Substitutions in a minibinder modelled against a Streptomyces D-alanine–D-alanine ligase family protein

The starting design was a 93-residue minibinder that laid two helices against a D-alanine–D-alanine ligase family protein from Streptomyces, covering one face of a target helix and the neighboring loops. All structures were predicted, and effects on binding were judged computationally from a model's interface score rather than measured.

Target sequence: MEEAIHGREIDIAVLEHPDGRLETGPPLEIAVHDERPFFDYEAKYVDAETSYTIPAQLDDDVAKQLQRMAVDAFEALNCSGLIRVDFFLRDGVRPVVNEVNTFPGFTAASQFPRIWAAAGLSYERLLDTLITTAITRTGSPAAGLAAR

Starting design: MEWEEEEERERARRVFAFARRVILMIEEGGPDDDDPDYDYYYDEYDLESRREGLDKVMDIFDDIIARYFSPRLARRLRRLIARLLFDFFRRRR

Structure prediction before any mutation:
């Protein structure tokens, strides 16, 4: 019943590229089929209790708004590398930020890597991008150039 | 040439710091985001998935480090990251 009170739950991944460009992944929707938490049990119970839809079925305007809001959060909080922003959609169209997660789960079964896998970016290439960003993000000894 | 070596060392420090972040995300992320009230299955069912993730992390760091760093610094980074993983497993269990 909490989903009905808060609206649909939509999560947006943000990835920072080595050149500083921020990319958002396809929206992920979480639907819980009963009131019990599901990943208290390994994959069997997750499949029975929760479904993820990637991409979430959203009007383009709503999806773009969520993605813009996630990028804005990344910048406003001066994040680096990655975040996941969790939203509720009230009345199907009104986004409310639930949480900004700077340490999302990062196993192959976790939301963040699964979002990128759905977009065609494998776990290995996701890690490659993130590590390369860490290598190049502030590579100049001329510290007077503030890195984004 | 000297400043390039100093820059390479600074890059190595950032890579190490990011390795630590990834390890923490694998070990401590995930279940705390969706429902923190239920913790009775996480240790048994998540441990194998976390170990698989950590094994992949080491493989990918090895490949990337070999591409971006001199062989000497690459070996040093591998040892530091491997030690970080070893210390992490020892303390968490």

On the binder's first helix, R11, V15, F18 and V22 followed the target helix from I135 to L127, while R21, L24, M25 and I26 met the target loop bearing F103 and F106. R14 and R21 formed hydrogen bonds to the target backbone. The second helix, from K56 to Y68, lay along target Y123 to I135, and D33 in the connecting loop paired with target R84. Each variant was compared with the reference, meaning the best design up to that point. All substitutions were in the binder.

The first variant combined R14L and D33Q. R14 had hydrogen-bonded to the backbone of target A134, I135 and T138, and D33 had formed the salt bridge with target R84. The pair was computed to be strongly unfavorable. L14 rested against target T138, Q33 had no stable partner, and the binder shifted. Losing two polar anchors at once may have unsettled the pose, but neither loss could be blamed alone.

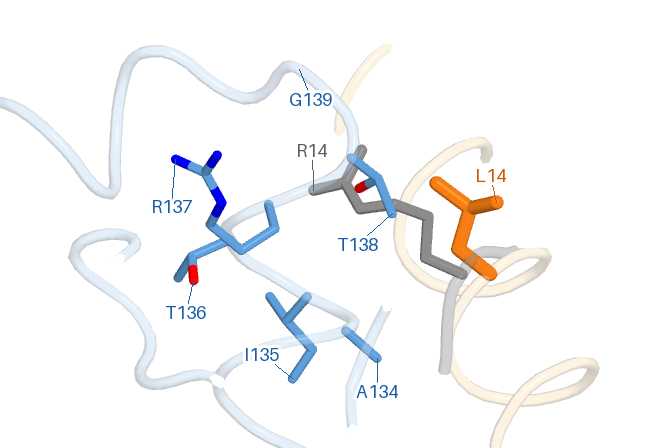
R14L beside target A134, I135 and T138, with the old side chain in gray, the new one in orange and target residues in blue. Dashes in these pictures mark polar contacts in a single prediction; some don't hold up in repeat predictions, and the text doesn't count them.

L24Q and F61H altered one residue on each helix, previously in contact with target F103 and I131, respectively. This variant was inferior by the score. Q24 and H61 kept the same partners, so the likely cost lay in placing polar groups against hydrophobic side chains that could not replace their hydrogen bonds to water.

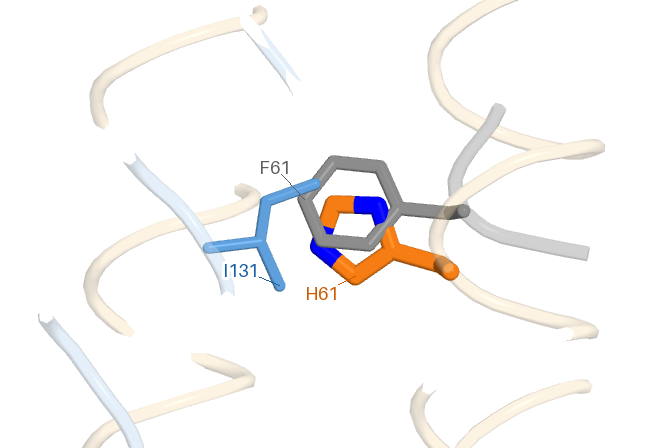
F61H beside target I131.

Y45A and K56Y both fell in the second helix, where binder Y45 had made no lasting contact and K56 had leaned on target Y123. The score was essentially unchanged, and the starting design remained the reference. A45 was also unengaged, while Y56 touched target Y123 and E124 and hydrogen-bonded to the latter. The added bond brought no evident net benefit.

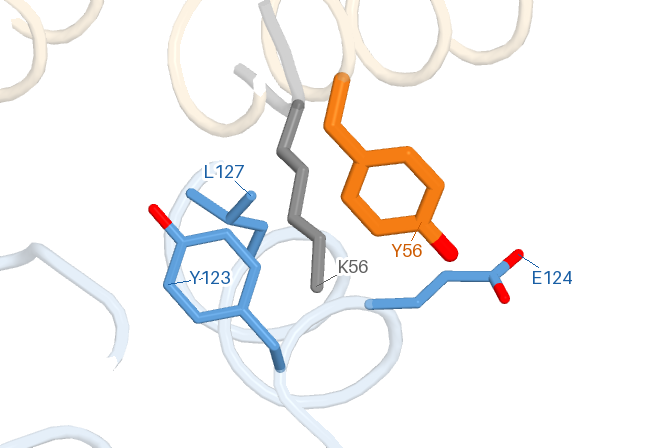
K56Y with target Y123, E124 and L127.

R21V was paired with the loop substitution D34Y. R21 had bonded to the backbone of target S80, L82 and T102 and lain against F103, whereas D34 had only grazed target Y52. The computed effect was unfavorable. V21 scarcely reached target F103 and Y34 found no partner. The pose moved, binder F18 left target L82, and binder D32 replaced D33 opposite target R84. Valine has neither the reach nor the hydrogen-bond donors of arginine, which probably contributed.

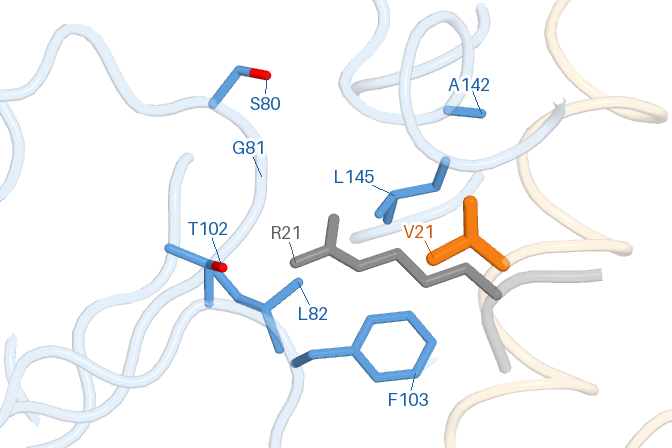
R21V with target S80, L82, T102 and F103.

V15I and M25F changed the first helix. V15 had touched target I135, and M25 had nestled among target L82, F103, P104 and F106. By the score, the variant was far inferior. No reliable pose was obtained, so its contacts could not be read. One possibility was that a rigid ring did not fit the space occupied by flexible methionine.

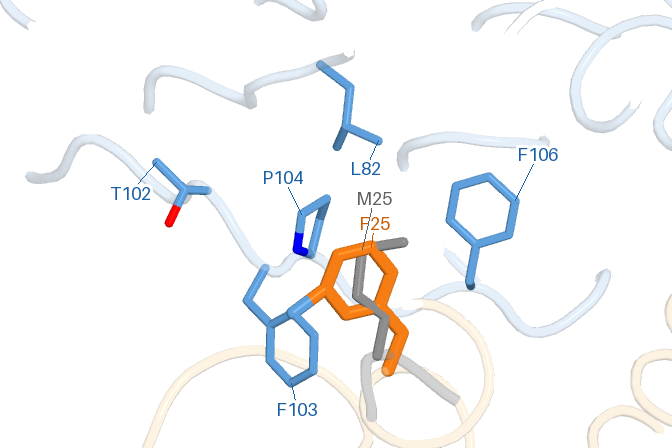
M25F with target L82, F103, P104 and F106.

In the second helix, S49L replaced a serine that had brushed target T107 and A109, and K56T replaced the lysine on target Y123. The combination was superior by the score and became the reference. L49 settled against target T107, and T56 contacted both Y123 and L127 of the target. A larger nonpolar surface at 49 and a compact, uncharged residue at 56 could each have improved the fit, but their effects were not separated.

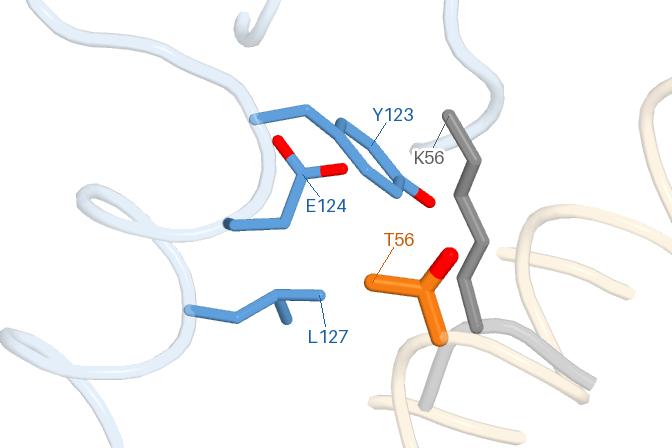
K56T with target Y123, E124 and L127.

The next variant carried G30Y and I64F. Loop residue G30 had shared a backbone hydrogen bond with target F103, and I64 had contacted target D128, I131 and I135. These changes were computed to be unfavorable. Y30 preserved the backbone bond, while F64 exchanged target I135 for T132. Binder V22 gained contact with target L127, and binder I60 lost target D128. The ring may have been too bulky between the helices, although replacing a flexible glycine could also have carried a cost.

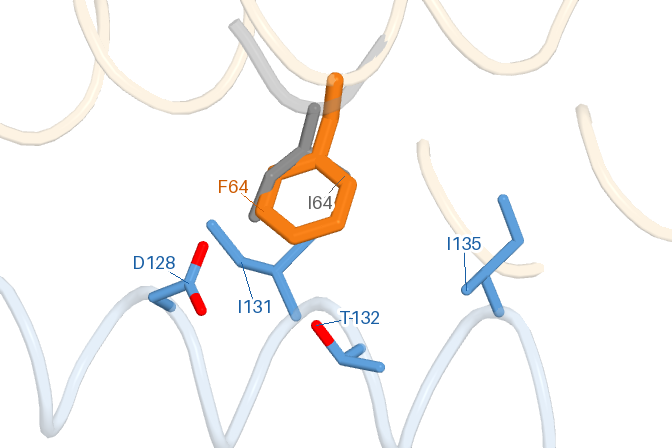
I64F with target D128, I131, T132 and I135.

L49F and F61L replaced second-helix residues lying on target T107 and I131, respectively. The variant was level with the reference and was not retained. F49 spread across target T107, A108 and A109, L61 kept target I131, and binder D35 reached target Y52. Position 61 thus appeared to need hydrophobic character more than an aromatic ring.

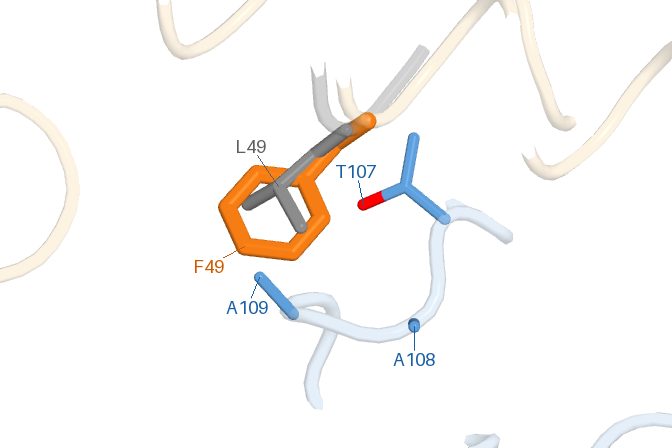
L49F with target T107, A108 and A109.

D33N and D37W lay in the connecting loop. In the reference, D33 had paired with target R84, hydrogen-bonded to the target G105 backbone and touched target Q111, while D37 had no regular partner. Little changed in the score, and the reference stood. Neither new residue engaged the target consistently, suggesting that the contacts of D33 contributed less than their appearance implied.

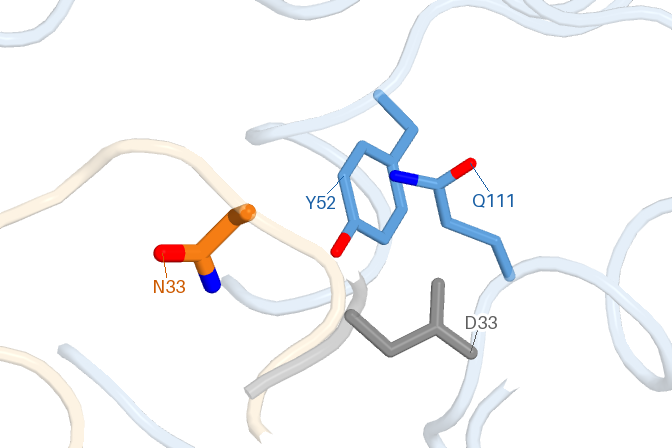
D33N with target Y52 and Q111, the old binder superimposed on the new pose.

D33Y replaced the same aspartate, this time together with L24M at the contact with target F103. The computed effect was neutral, and neither substitution was kept. The pose shifted and Y33 had no persistent contact, but M24 stayed on target F103. This was consistent with a dispensable aspartate and with tolerance for another nonpolar side chain at 24.

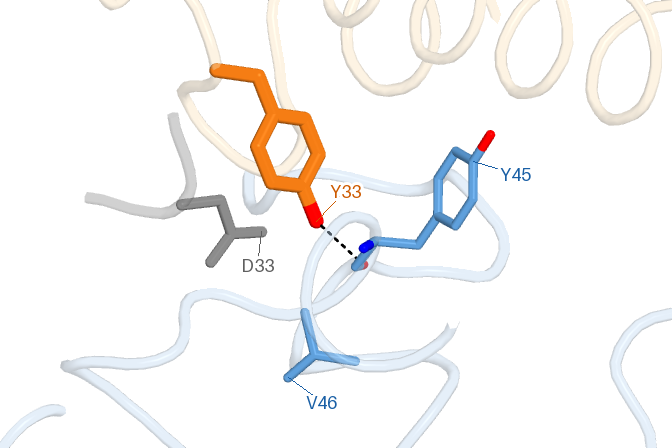
D33Y with target Y45 and V46, the old binder superimposed on the new pose.

D35I changed a loop residue without a stable contact, and I60V changed a second-helix residue touching target E124, L127, D128 and I131. The pair was computed to be favorable and was carried forward. I35 lay against target Y52, while V60 retained target L127, D128 and I131. The gain might have come from the new hydrophobic contact, from an easier fit of the smaller valine, or from both.

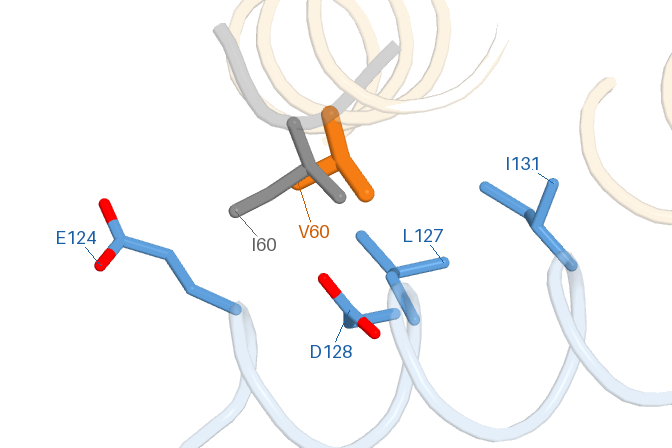
I60V with target E124, L127, D128 and I131.

R21E was tested with F69M. R21 had held the backbone of target S80, L82 and T102, and F69, just beyond the second helix, had covered target I135. The result was markedly inferior by the score. E21 only skimmed target F103 and L145, and M69 made no lasting contact. Binder F18 lost target L82, binder M25 lost its backbone bond to target F106, and binder D59 approached the like-charged target E124. Glutamate cannot donate hydrogen bonds to backbone carbonyls, so this result, like that with valine, pointed to R21 as an anchor.

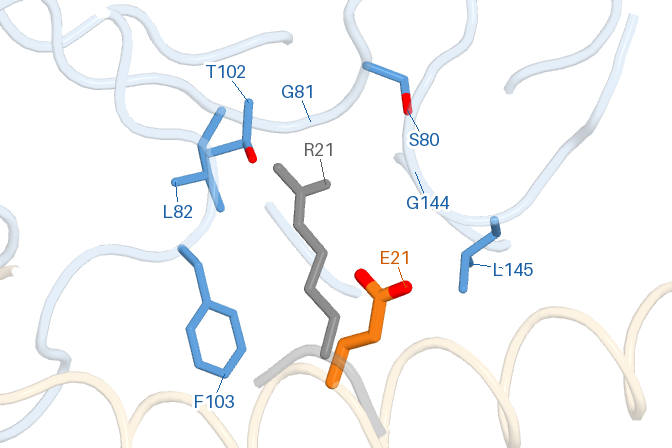
R21E with target S80, L82, T102, F103 and L145.

R13M and M25L were made in the first helix. R13 had no consistent partner, whereas M25 had contacted target L82, F103, P104 and F106 and shared a backbone bond with F106. The variant was computed to be highly unfavorable. M13 remained unengaged. L25 kept the same neighbors but lacked the backbone bond, and binder R21 no longer lay on target F103. Taken with the phenylalanine variant, this suggested that the site suited an unbranched, flexible chain and that hydrophobicity alone was insufficient.

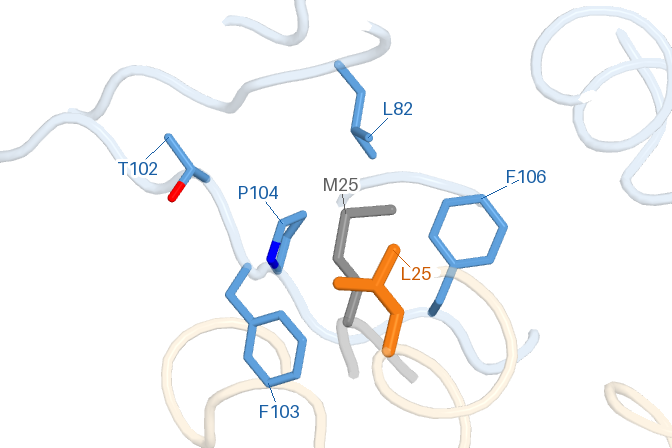
M25L with target L82, F103, P104 and F106.

R14W and V15L altered adjacent residues. R14 had bonded to the backbone of target A134, I135 and R137, and V15 had touched target I135. The score was comparable to that of the reference, which was kept. W14 lay along target R137 and T138, and L15 stayed on target I135. Binder F18 and R21 lost their packing against target L82, while binder D33 gained a hydrogen bond with target Y52. The broad tryptophan ring may have offset the missing arginine bonds better than leucine had.

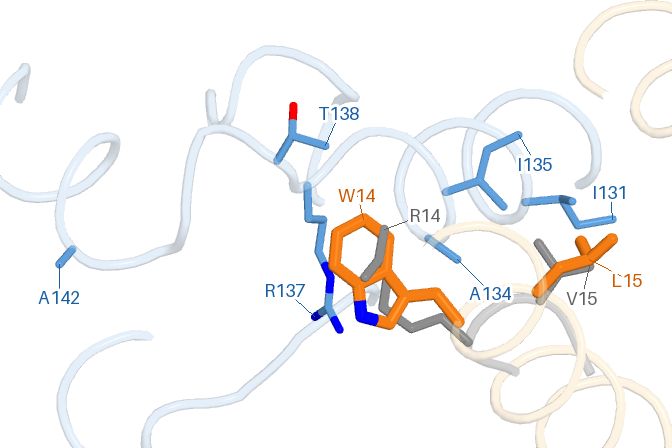
R14W and V15L with target A134, I135, R137 and T138.

D39E and F69I affected loop residues, the former in marginal contact with target Y45 and the latter resting on target I135. This variant proved inferior by the score. E39 had no stable partner and I69 kept target I135, while binder I64 and Y68 gained target I135 and T136, respectively. These contacts did not explain the decline.

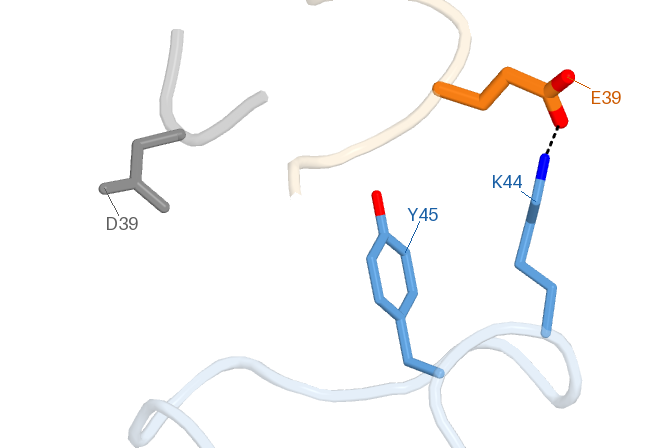
D39E with target K44 and Y45, the old binder superimposed on the new pose.

R11Y and A17V were introduced in the first helix, where R11 had just reached target I135 and A17 had no regular contact. The computed outcome was unfavorable. Y11 only grazed target I135 and T138, V17 stayed unengaged, and binder R14 lost its bonds to target A134 and I135. That loss, without compensating packing, might have mattered, although the R14W variant had shown that these bonds were not indispensable.

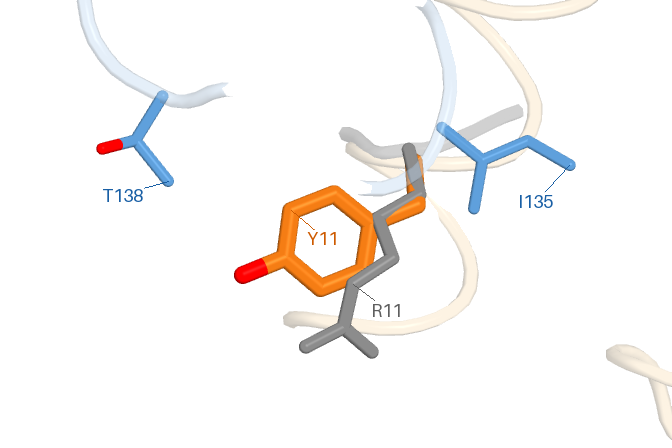
R11Y with target I135 and T138.

I64V and Y68E lay toward the end of the second helix, where I64 had touched target D128 and I131 and Y68 had touched target I135. The variant was superior by the score and became the reference. Both new residues kept those partners, binder R67 gained a hydrogen bond to target T132, and binder F18 lost target L82. Smaller side chains may have let the helices settle together, in keeping with the opposite result for phenylalanine at 64, but neither substitution was tested alone.

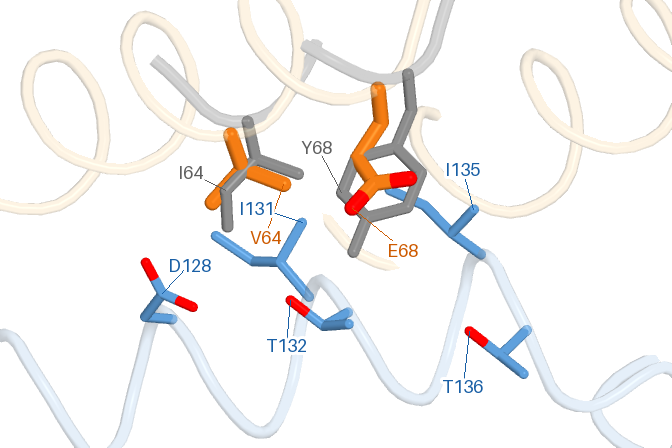
I64V and Y68E with target D128, I131, T132 and I135.

This variant was the best design overall, carrying D35I, S49L, K56T, I60V, I64V and Y68E. It was far superior to the starting design by the score, and its interface was predicted with confidence.

Final design: MEWEEEEERERARRVFAFARRVILMIEEGGPDDDIPDYDYYYDEYDLELRREGLDTVMDVFDDVIAREFSPRLARRLRRLIARLLFDFFRRRR

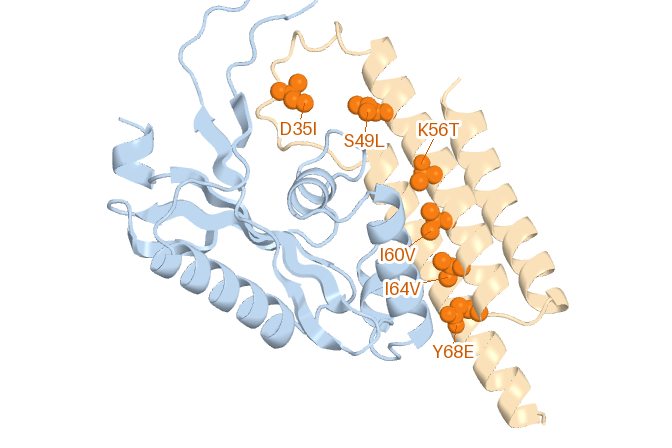
The final complex, with the target in pale blue, the binder in pale orange and side chains differing from the start as orange spheres.

Because substitutions were made in pairs, preferences at single positions remained inferences. At the target patch formed by L82 and T102 to F106, the predictions favored arginine at binder position 21 to bond to the backbone, methionine at 25 to fit among the nonpolar side chains, and leucine or methionine at 24. Along target L127, I131 and I135, they favored a hydrophobic binder face, with compact valines at 60 and 64 and phenylalanine or leucine at 61. Binder F18 also sat there but was never varied. Leucine at 49 with threonine at 56 was favored at the edge. The connecting loop appeared more permissive, since D33 was replaceable and the contact of binder I35 with target Y52 did not persist in the final model. The predictions argued against replacing binder R21, M25 or F69, placing polar residues at 24 and 61, adding bulk at 64, or giving up the polar contacts of R14 and D33 together.